Researcher: The target is methionine–tRNA ligase, possibly just one domain of it, and the binder is an antibody Fv.

Target sequence: MITYDDFKKLELRVAVIKEASFHPDADKLYVLKIDSGGTEKQLVAGIRQHYLPEELIGKQIIIIDNLEPKAVRGIMSNGMLLAASDEDGLSLICPDKPRKPGSTVK

Starting design: VH: EVQLEESGPELVRPGTSVKISCKASGYTSIYSIIGWVKQRPGHGFEWIGDIAARTGLTTNNEKFRGKAILTADTSSSTAYMQLSSLTSEDSAVYFCARDSTSEGPLAYWGQGTSVTVSS VL: DIVLTQAAFSNPVTLGASASISCRSSKSVVEYPGLSLLYWYLQKPGQSPQLLIYQVSNRFSGAPDRFSGSGSGTDFTLRISRVEAEDVGVYYCAQDYDTPITFGGGTKLEIK

In silico complex, binder last:
């Protein structure tokens, strides 16, 4: 069980996907360039089987903006997008209506 | 209740092609990721590749390049694997299996299709 | 390709006893800390394989609670705490960290 103070440690923000390219060394990964409110970041995400690049460009998503950077298959990922999955498929977590990039989530 | 039904056994000549079908039910087929696996006695399981119906993306084992071609028809909820230039090495049981996206690959398996390549 | 190595049992297993099946990977299959892409399948005689354990330690639907998985990095174990007659078959580990997906050679469980 976590406290509200634990939840507040996460910097969850709205971001916009600006670019989606294929990871050179992994068939199921995208390398995404995102805008999280005037800051461009790079994410590596395992959603290639679920989304075409044209479905991603311009899409608003929710990210953990303060996650420790990590190399994923040799490419740096600076944050993490949120997705829901069940046994049937995967869906990106998005604001219900458009919001400014960088908008906080609480 | 995910169910996969594969096409029936095949007895084929060397040098020909065969196309195996895998019909899915129990889930929305557009979201399916269908993998294919070869089983021969003494050789265990060899993953051939998979296909994501929604995107058309195939991921293929390089070992089967030029041998197996994976396709899917979302309107009929059916995935296909075509094996070409058949040799005795291709005689095996071929399984299709559907991923569980949240849990893992090859979660629900078809009954297997026996392919026998006879001279 | 990632090679998965499984040891064979020396002898058939006694009904009701515990059994452990090892799987060693030639390469780490850790995607993230706490997430290893290692899976266990059972093929009972005359049947298609079935997924038992996903991501090292999680039971797939229908897997009895006497099955448990453990391990990390490159060394993994499937444990059966009270072997039953229905557990007969060949157990395979598999990885989905790298393409292609690869399977261990299988460990055949036979009841004495």

What is the site like?

Modeller: It is mostly loops: a charged stretch around D27 and K28, the segment R48 to L52 with helical E55 nearby, a basic patch from K70 to R73, and an acidic turn between S85 and L90. Target residues have no prefix, while H: and L: mark the binder's heavy and light chains, each numbered sequentially. All structures and binding effects here come from computation, not measurement.

Researcher: What does H:I33N+H:R54N do?

Modeller: It is predicted to diminish binding sharply. In the parent, meaning the best design so far, H:I33 in CDR-H1 rests against Q49 and H:R54 in CDR-H2 forms a salt bridge with E55. Asparagine offers neither the hydrophobic surface nor the charge, but the mutant cannot be placed reliably, so the cause is uncertain.

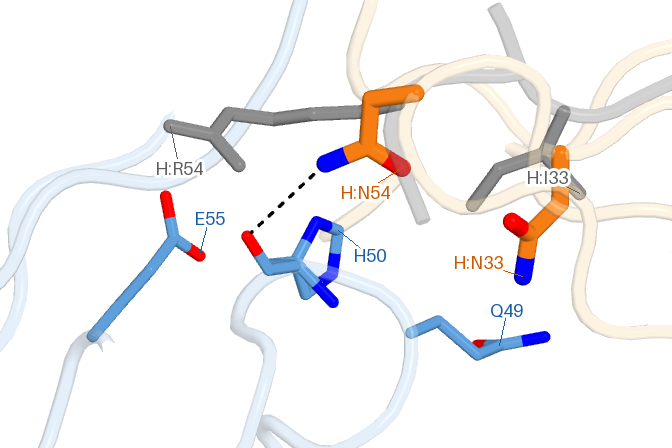
H:I33N+H:R54N near Q49, H50 and E55, with old side chains gray, new ones orange and target residues blue. Each close-up shows one of several predicted models, with close polar atoms joined by dashes; the text follows the consensus of the predictions, so the two can differ.

Researcher: And H:R98K+L:D98Y?

Modeller: Predicted binding is about the same, so the parent stays. Lysine in CDR-H3 preserves the salt bridge to D88 and the hydrogen bond to E87's backbone. Tyrosine in CDR-L3 trades a salt bridge with R73 for packing against it, which may compensate.

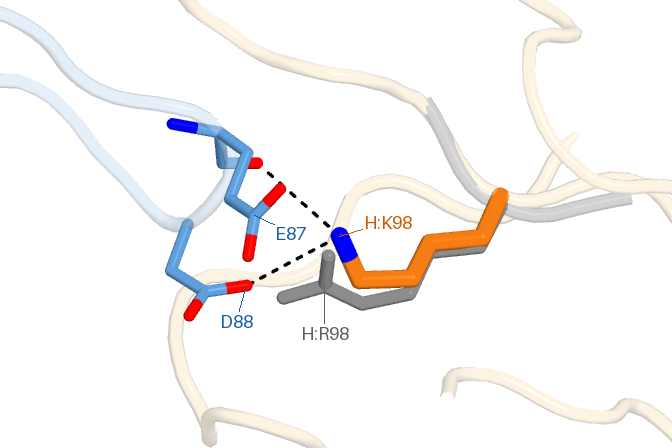
H:R98K beside E87 and D88.

Researcher: What about H:T101V?

Modeller: This mutant is expected to be a stronger binder and becomes the parent. The CDR-H3 residue keeps its backbone hydrogen bond with E87 and its contact with G89, and now also touches H50 and D88. Replacing a hydroxyl with a methyl probably suits this partly enclosed spot.

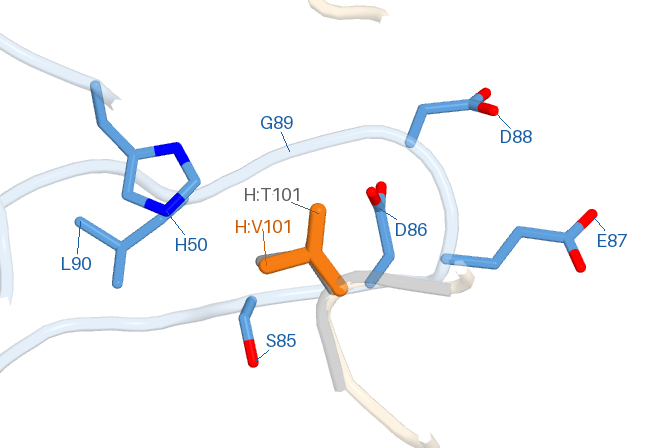
H:T101V with H50 and S85 to L90.

Researcher: How does L:L35K fare?

Modeller: It is predicted to leave binding essentially unchanged and is not kept. Neither side chain at this CDR-L1 position makes a lasting target contact, although some heavy-chain contacts shift.

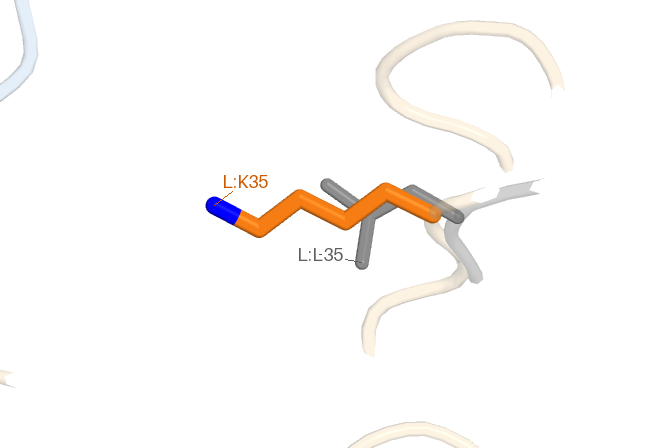
L:L35K, with the parent overlaid on the mutant's pose.

Researcher: What happens with H:T59N+H:S100T?

Modeller: A weaker binder is expected. H:T59 in CDR-H2 lies against K28, whereas asparagine only grazes D27 and Q49, and the salt bridge from H:D50 to K28 disappears. H:T100 in CDR-H3 touches E87 as serine does. Loosening around K28 may be responsible, though neither mutation is isolated.

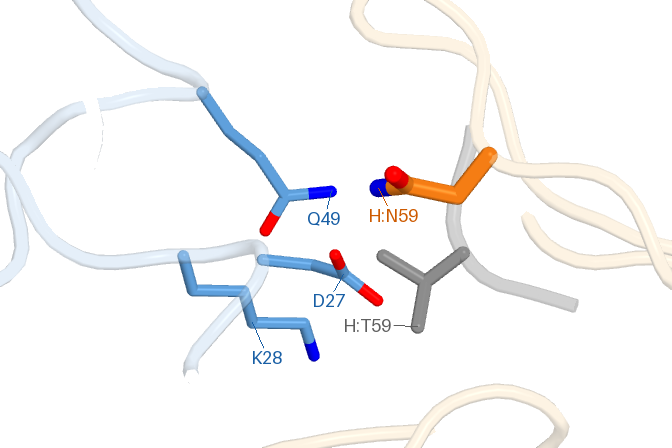
H:T59N near D27, K28 and Q49.

Researcher: And H:V101N?

Modeller: That is predicted to diminish binding greatly. Asparagine keeps the backbone bond with E87 and adds a hydrogen bond to G89's backbone, but loses the packing against H50 and D88. Neighbouring H:S102 also loses hydrogen bonds to the turn. The new polar bond apparently cannot replace valine's fit.

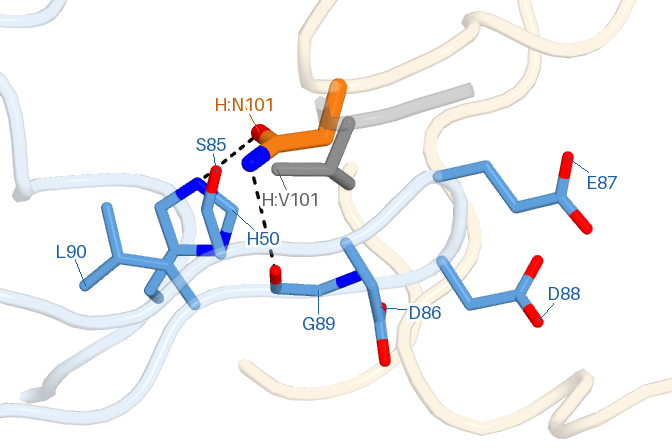
H:V101N with H50 and S85 to L90.

Researcher: What comes of H:I33V+H:S100D?

Modeller: The pair is expected to give a weaker binder. Valine still meets Q49 and aspartate still meets E87, but H:T55 loses its hold on Q49 and H50. Either the smaller side chain at Q49 or the extra negative charge beside E87 could be unfavorable.

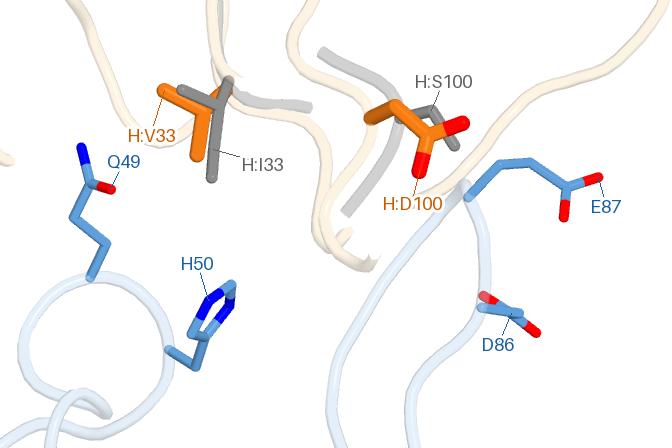
H:I33V+H:S100D near Q49, H50, D86 and E87.

Researcher: How about H:T55V+L:L35K?

Modeller: Together they are predicted to boost binding, and both pass into the parent. Valine in CDR-H2 gives up threonine's hydrogen bond to the Q49 backbone but still nestles against Q49, H50, Y51 and L52. L:K35 has no stable target contact and makes little difference alone, so valine is the likelier cause, perhaps because this patch prefers a nonpolar partner.

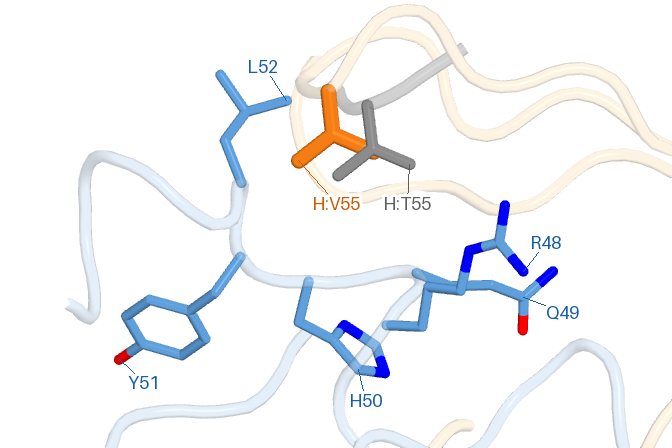
H:T55V alongside R48 to L52.

Researcher: What of H:I33T+L:E31L+L:V56S?

Modeller: This is expected to be a weaker binder. H:T33 keeps touching Q49 and adds a hydrogen bond to it, while the CDR-L2 position has no persistent contact before or after. In CDR-L1, leucine retains L:E31's packing on V72 and R73 but loses the backbone hydrogen bond with R73, one plausible cost.

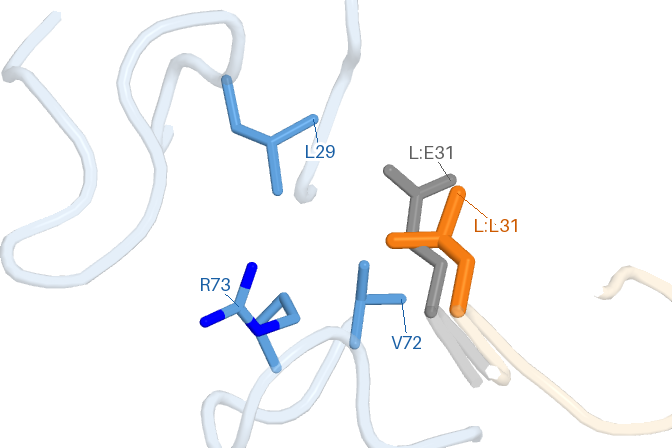
L:E31L near L29, V72 and R73.

Researcher: And H:Y27S+H:A52V+L:D98F?

Modeller: A much weaker binder is expected, with no dependable pose to inspect. In the parent, H:Y27 in CDR-H1 touches D88, H:A52 in CDR-H2 sits against Q49, and L:D98 pairs with R73. The mutations remove a ring at the first, add bulk at the second and neutralize the third, and any could contribute.

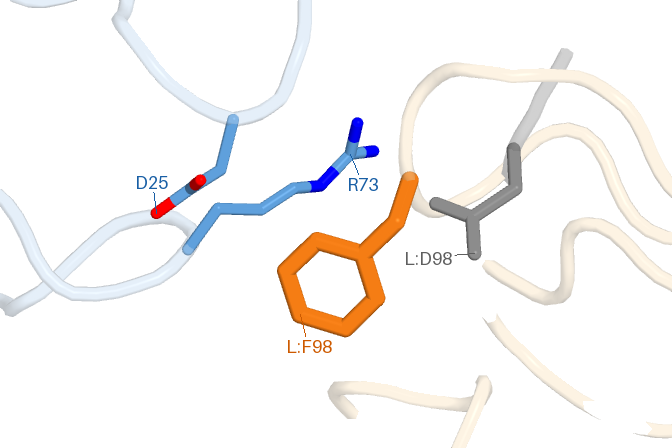
L:D98F near D25 and R73.

Researcher: What does H:Y27N+H:R54H+H:V55N do?

Modeller: It is predicted to diminish binding substantially. H:N27 exchanges packing on D88 for a hydrogen bond to E87. H:H54 still bonds to the backbone of H50 but loses the E55 salt bridge, and H:N55 touches only L52 of valine's patch. Lost charge pairing and lost packing probably both matter.

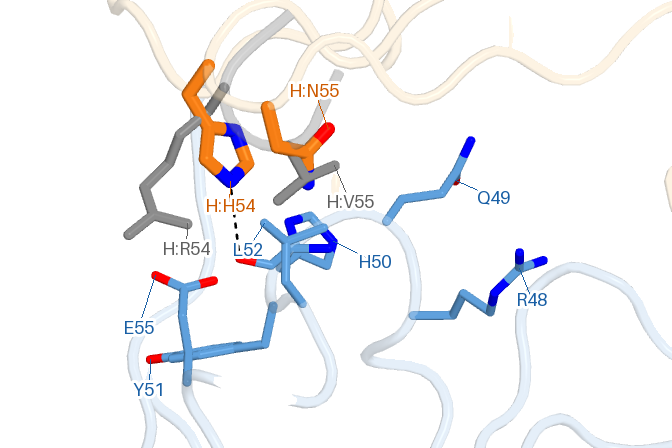
H:R54H+H:V55N with R48 to L52 and E55.

Researcher: How does H:D50F+H:A52V+L:Y97L compare?

Modeller: It is expected to be a far weaker binder. In the parent, H:D50 in CDR-H2 just brushes K28 and Q49, H:A52 meets Q49, and L:Y97 in CDR-L3 holds R73 through packing and hydrogen bonds. Crowding near Q49 or losing the tyrosine might explain it, but the mutant's pose is too uncertain to tell.

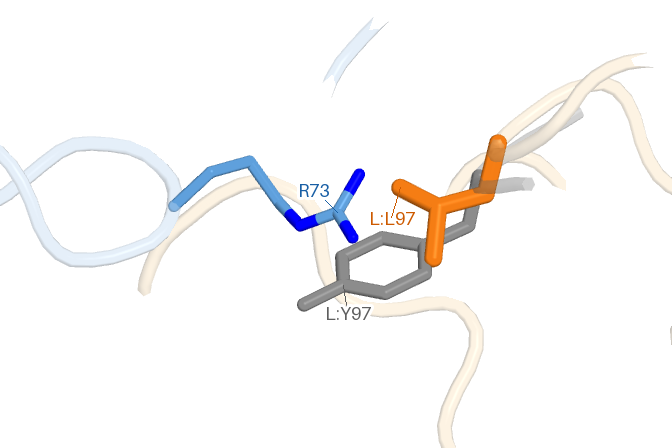
L:Y97L beside R73.

Researcher: And H:Y31F+H:S102D+L:Y97P?

Modeller: These are predicted to diminish binding steeply. In CDR-H1, H:Y31 rests on D88, which phenylalanine hardly reaches. H:D102 hydrogen-bonds to S85 but loses serine's backbone bond with D86, and brings negative charge to an acidic turn. L:P97 keeps the packing and backbone bond to R73 but loses tyrosine's additional hydrogen bond. Their shares cannot be separated.

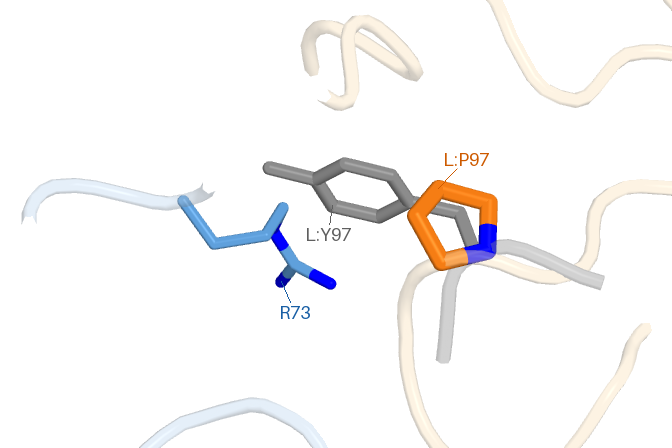
L:Y97P beside R73.

Researcher: What about L:E31M alone?

Modeller: A weaker binder is expected. Like leucine, methionine lies against V72 and R73 without the backbone hydrogen bond. Glutamate's charge may help position the loop beside this basic patch so that the bond can form.

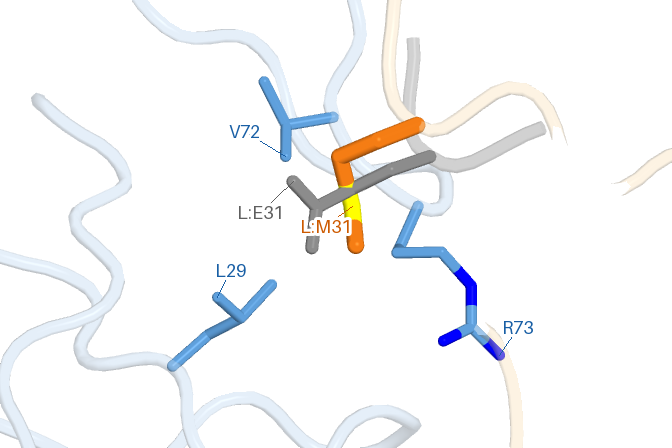
L:E31M near L29, V72 and R73.

Researcher: What happens with H:T28D+H:V101S?

Modeller: The pair is predicted to diminish binding severely, and no trustworthy pose emerges. H:T28 in CDR-H1 skims D88, where aspartate could be repelled. H:V101 touches H50, G89 and L90 in this parent, and small, polar serine probably fills that space poorly.

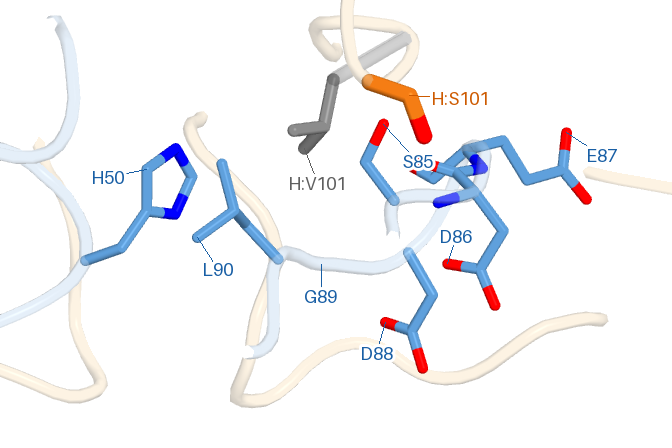
H:V101S overlaid on the parent's pose, with H50 and S85 to L90.

Researcher: And H:S100H+H:E103V+L:V30E?

Modeller: This mutant is expected to be a stronger binder, and all three mutations are kept. Histidine packs against E87, which serine only grazes, and H:T28 gains contacts with D86 and D88. Neither H:E103 nor H:V103 in CDR-H3 holds a stable contact, and L:E30 in CDR-L1 loses valine's faint touch on R73. Removing an acid may ease repulsion, since H:E103 lies near E87 in the starting design, but no single mutation can take the credit.

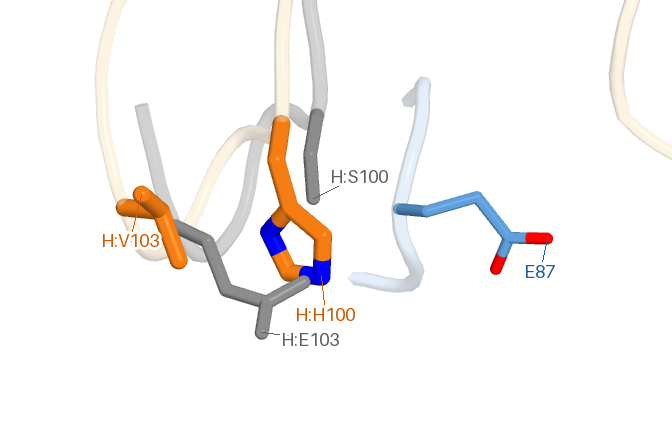
H:S100H+H:E103V near E87.

Researcher: Which design comes out best overall?

Modeller: That one, which carries H:T55V+H:S100H+H:T101V+H:E103V+L:V30E+L:L35K. It is expected to be a much stronger binder than the starting design, and its interface is modelled with confidence.

Final design: VH: EVQLEESGPELVRPGTSVKISCKASGYTSIYSIIGWVKQRPGHGFEWIGDIAARVGLTTNNEKFRGKAILTADTSSSTAYMQLSSLTSEDSAVYFCARDHVSVGPLAYWGQGTSVTVSS VL: DIVLTQAAFSNPVTLGASASISCRSSKSVEEYPGKSLLYWYLQKPGQSPQLLIYQVSNRFSGAPDRFSGSGSGTDFTLRISRVEAEDVGVYYCAQDYDTPITFGGGTKLEIK

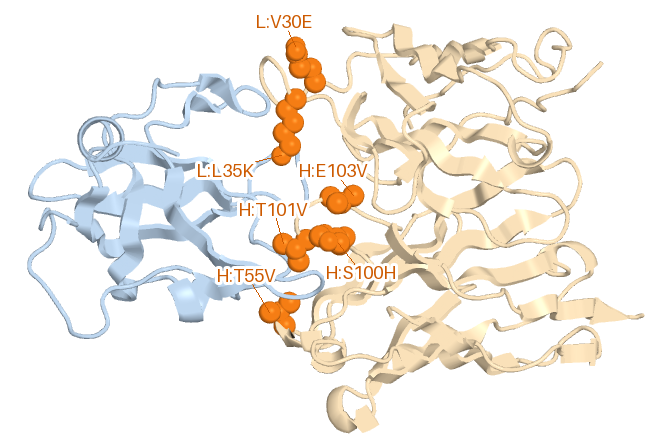
The whole final complex, with the target pale blue, the binder pale orange and side chains that differ from the start as orange spheres.

Researcher: So what does this target want from a binder?

Modeller: The predictions favor compact nonpolar side chains at two places: H:V101 against the S85 to L90 turn, the clearest case, and H:V55 against Q49 to L52. Around them, H:R98 supplies a positive charge for D88, H:H100 covers E87, and H:I33 and the small H:A52 flank Q49. On the light chain, they favor L:E31 and L:Y97 hydrogen-bonding to R73, while the salt bridge from L:D98 appears replaceable by tyrosine packing.

They disfavor polar replacements for H:V101 and hydrophobic ones for L:E31. Less certainly, because the evidence comes from combined mutations, they argue against adding acids beside D86 to D88, enlarging H:A52, or replacing H:I33 or H:R54.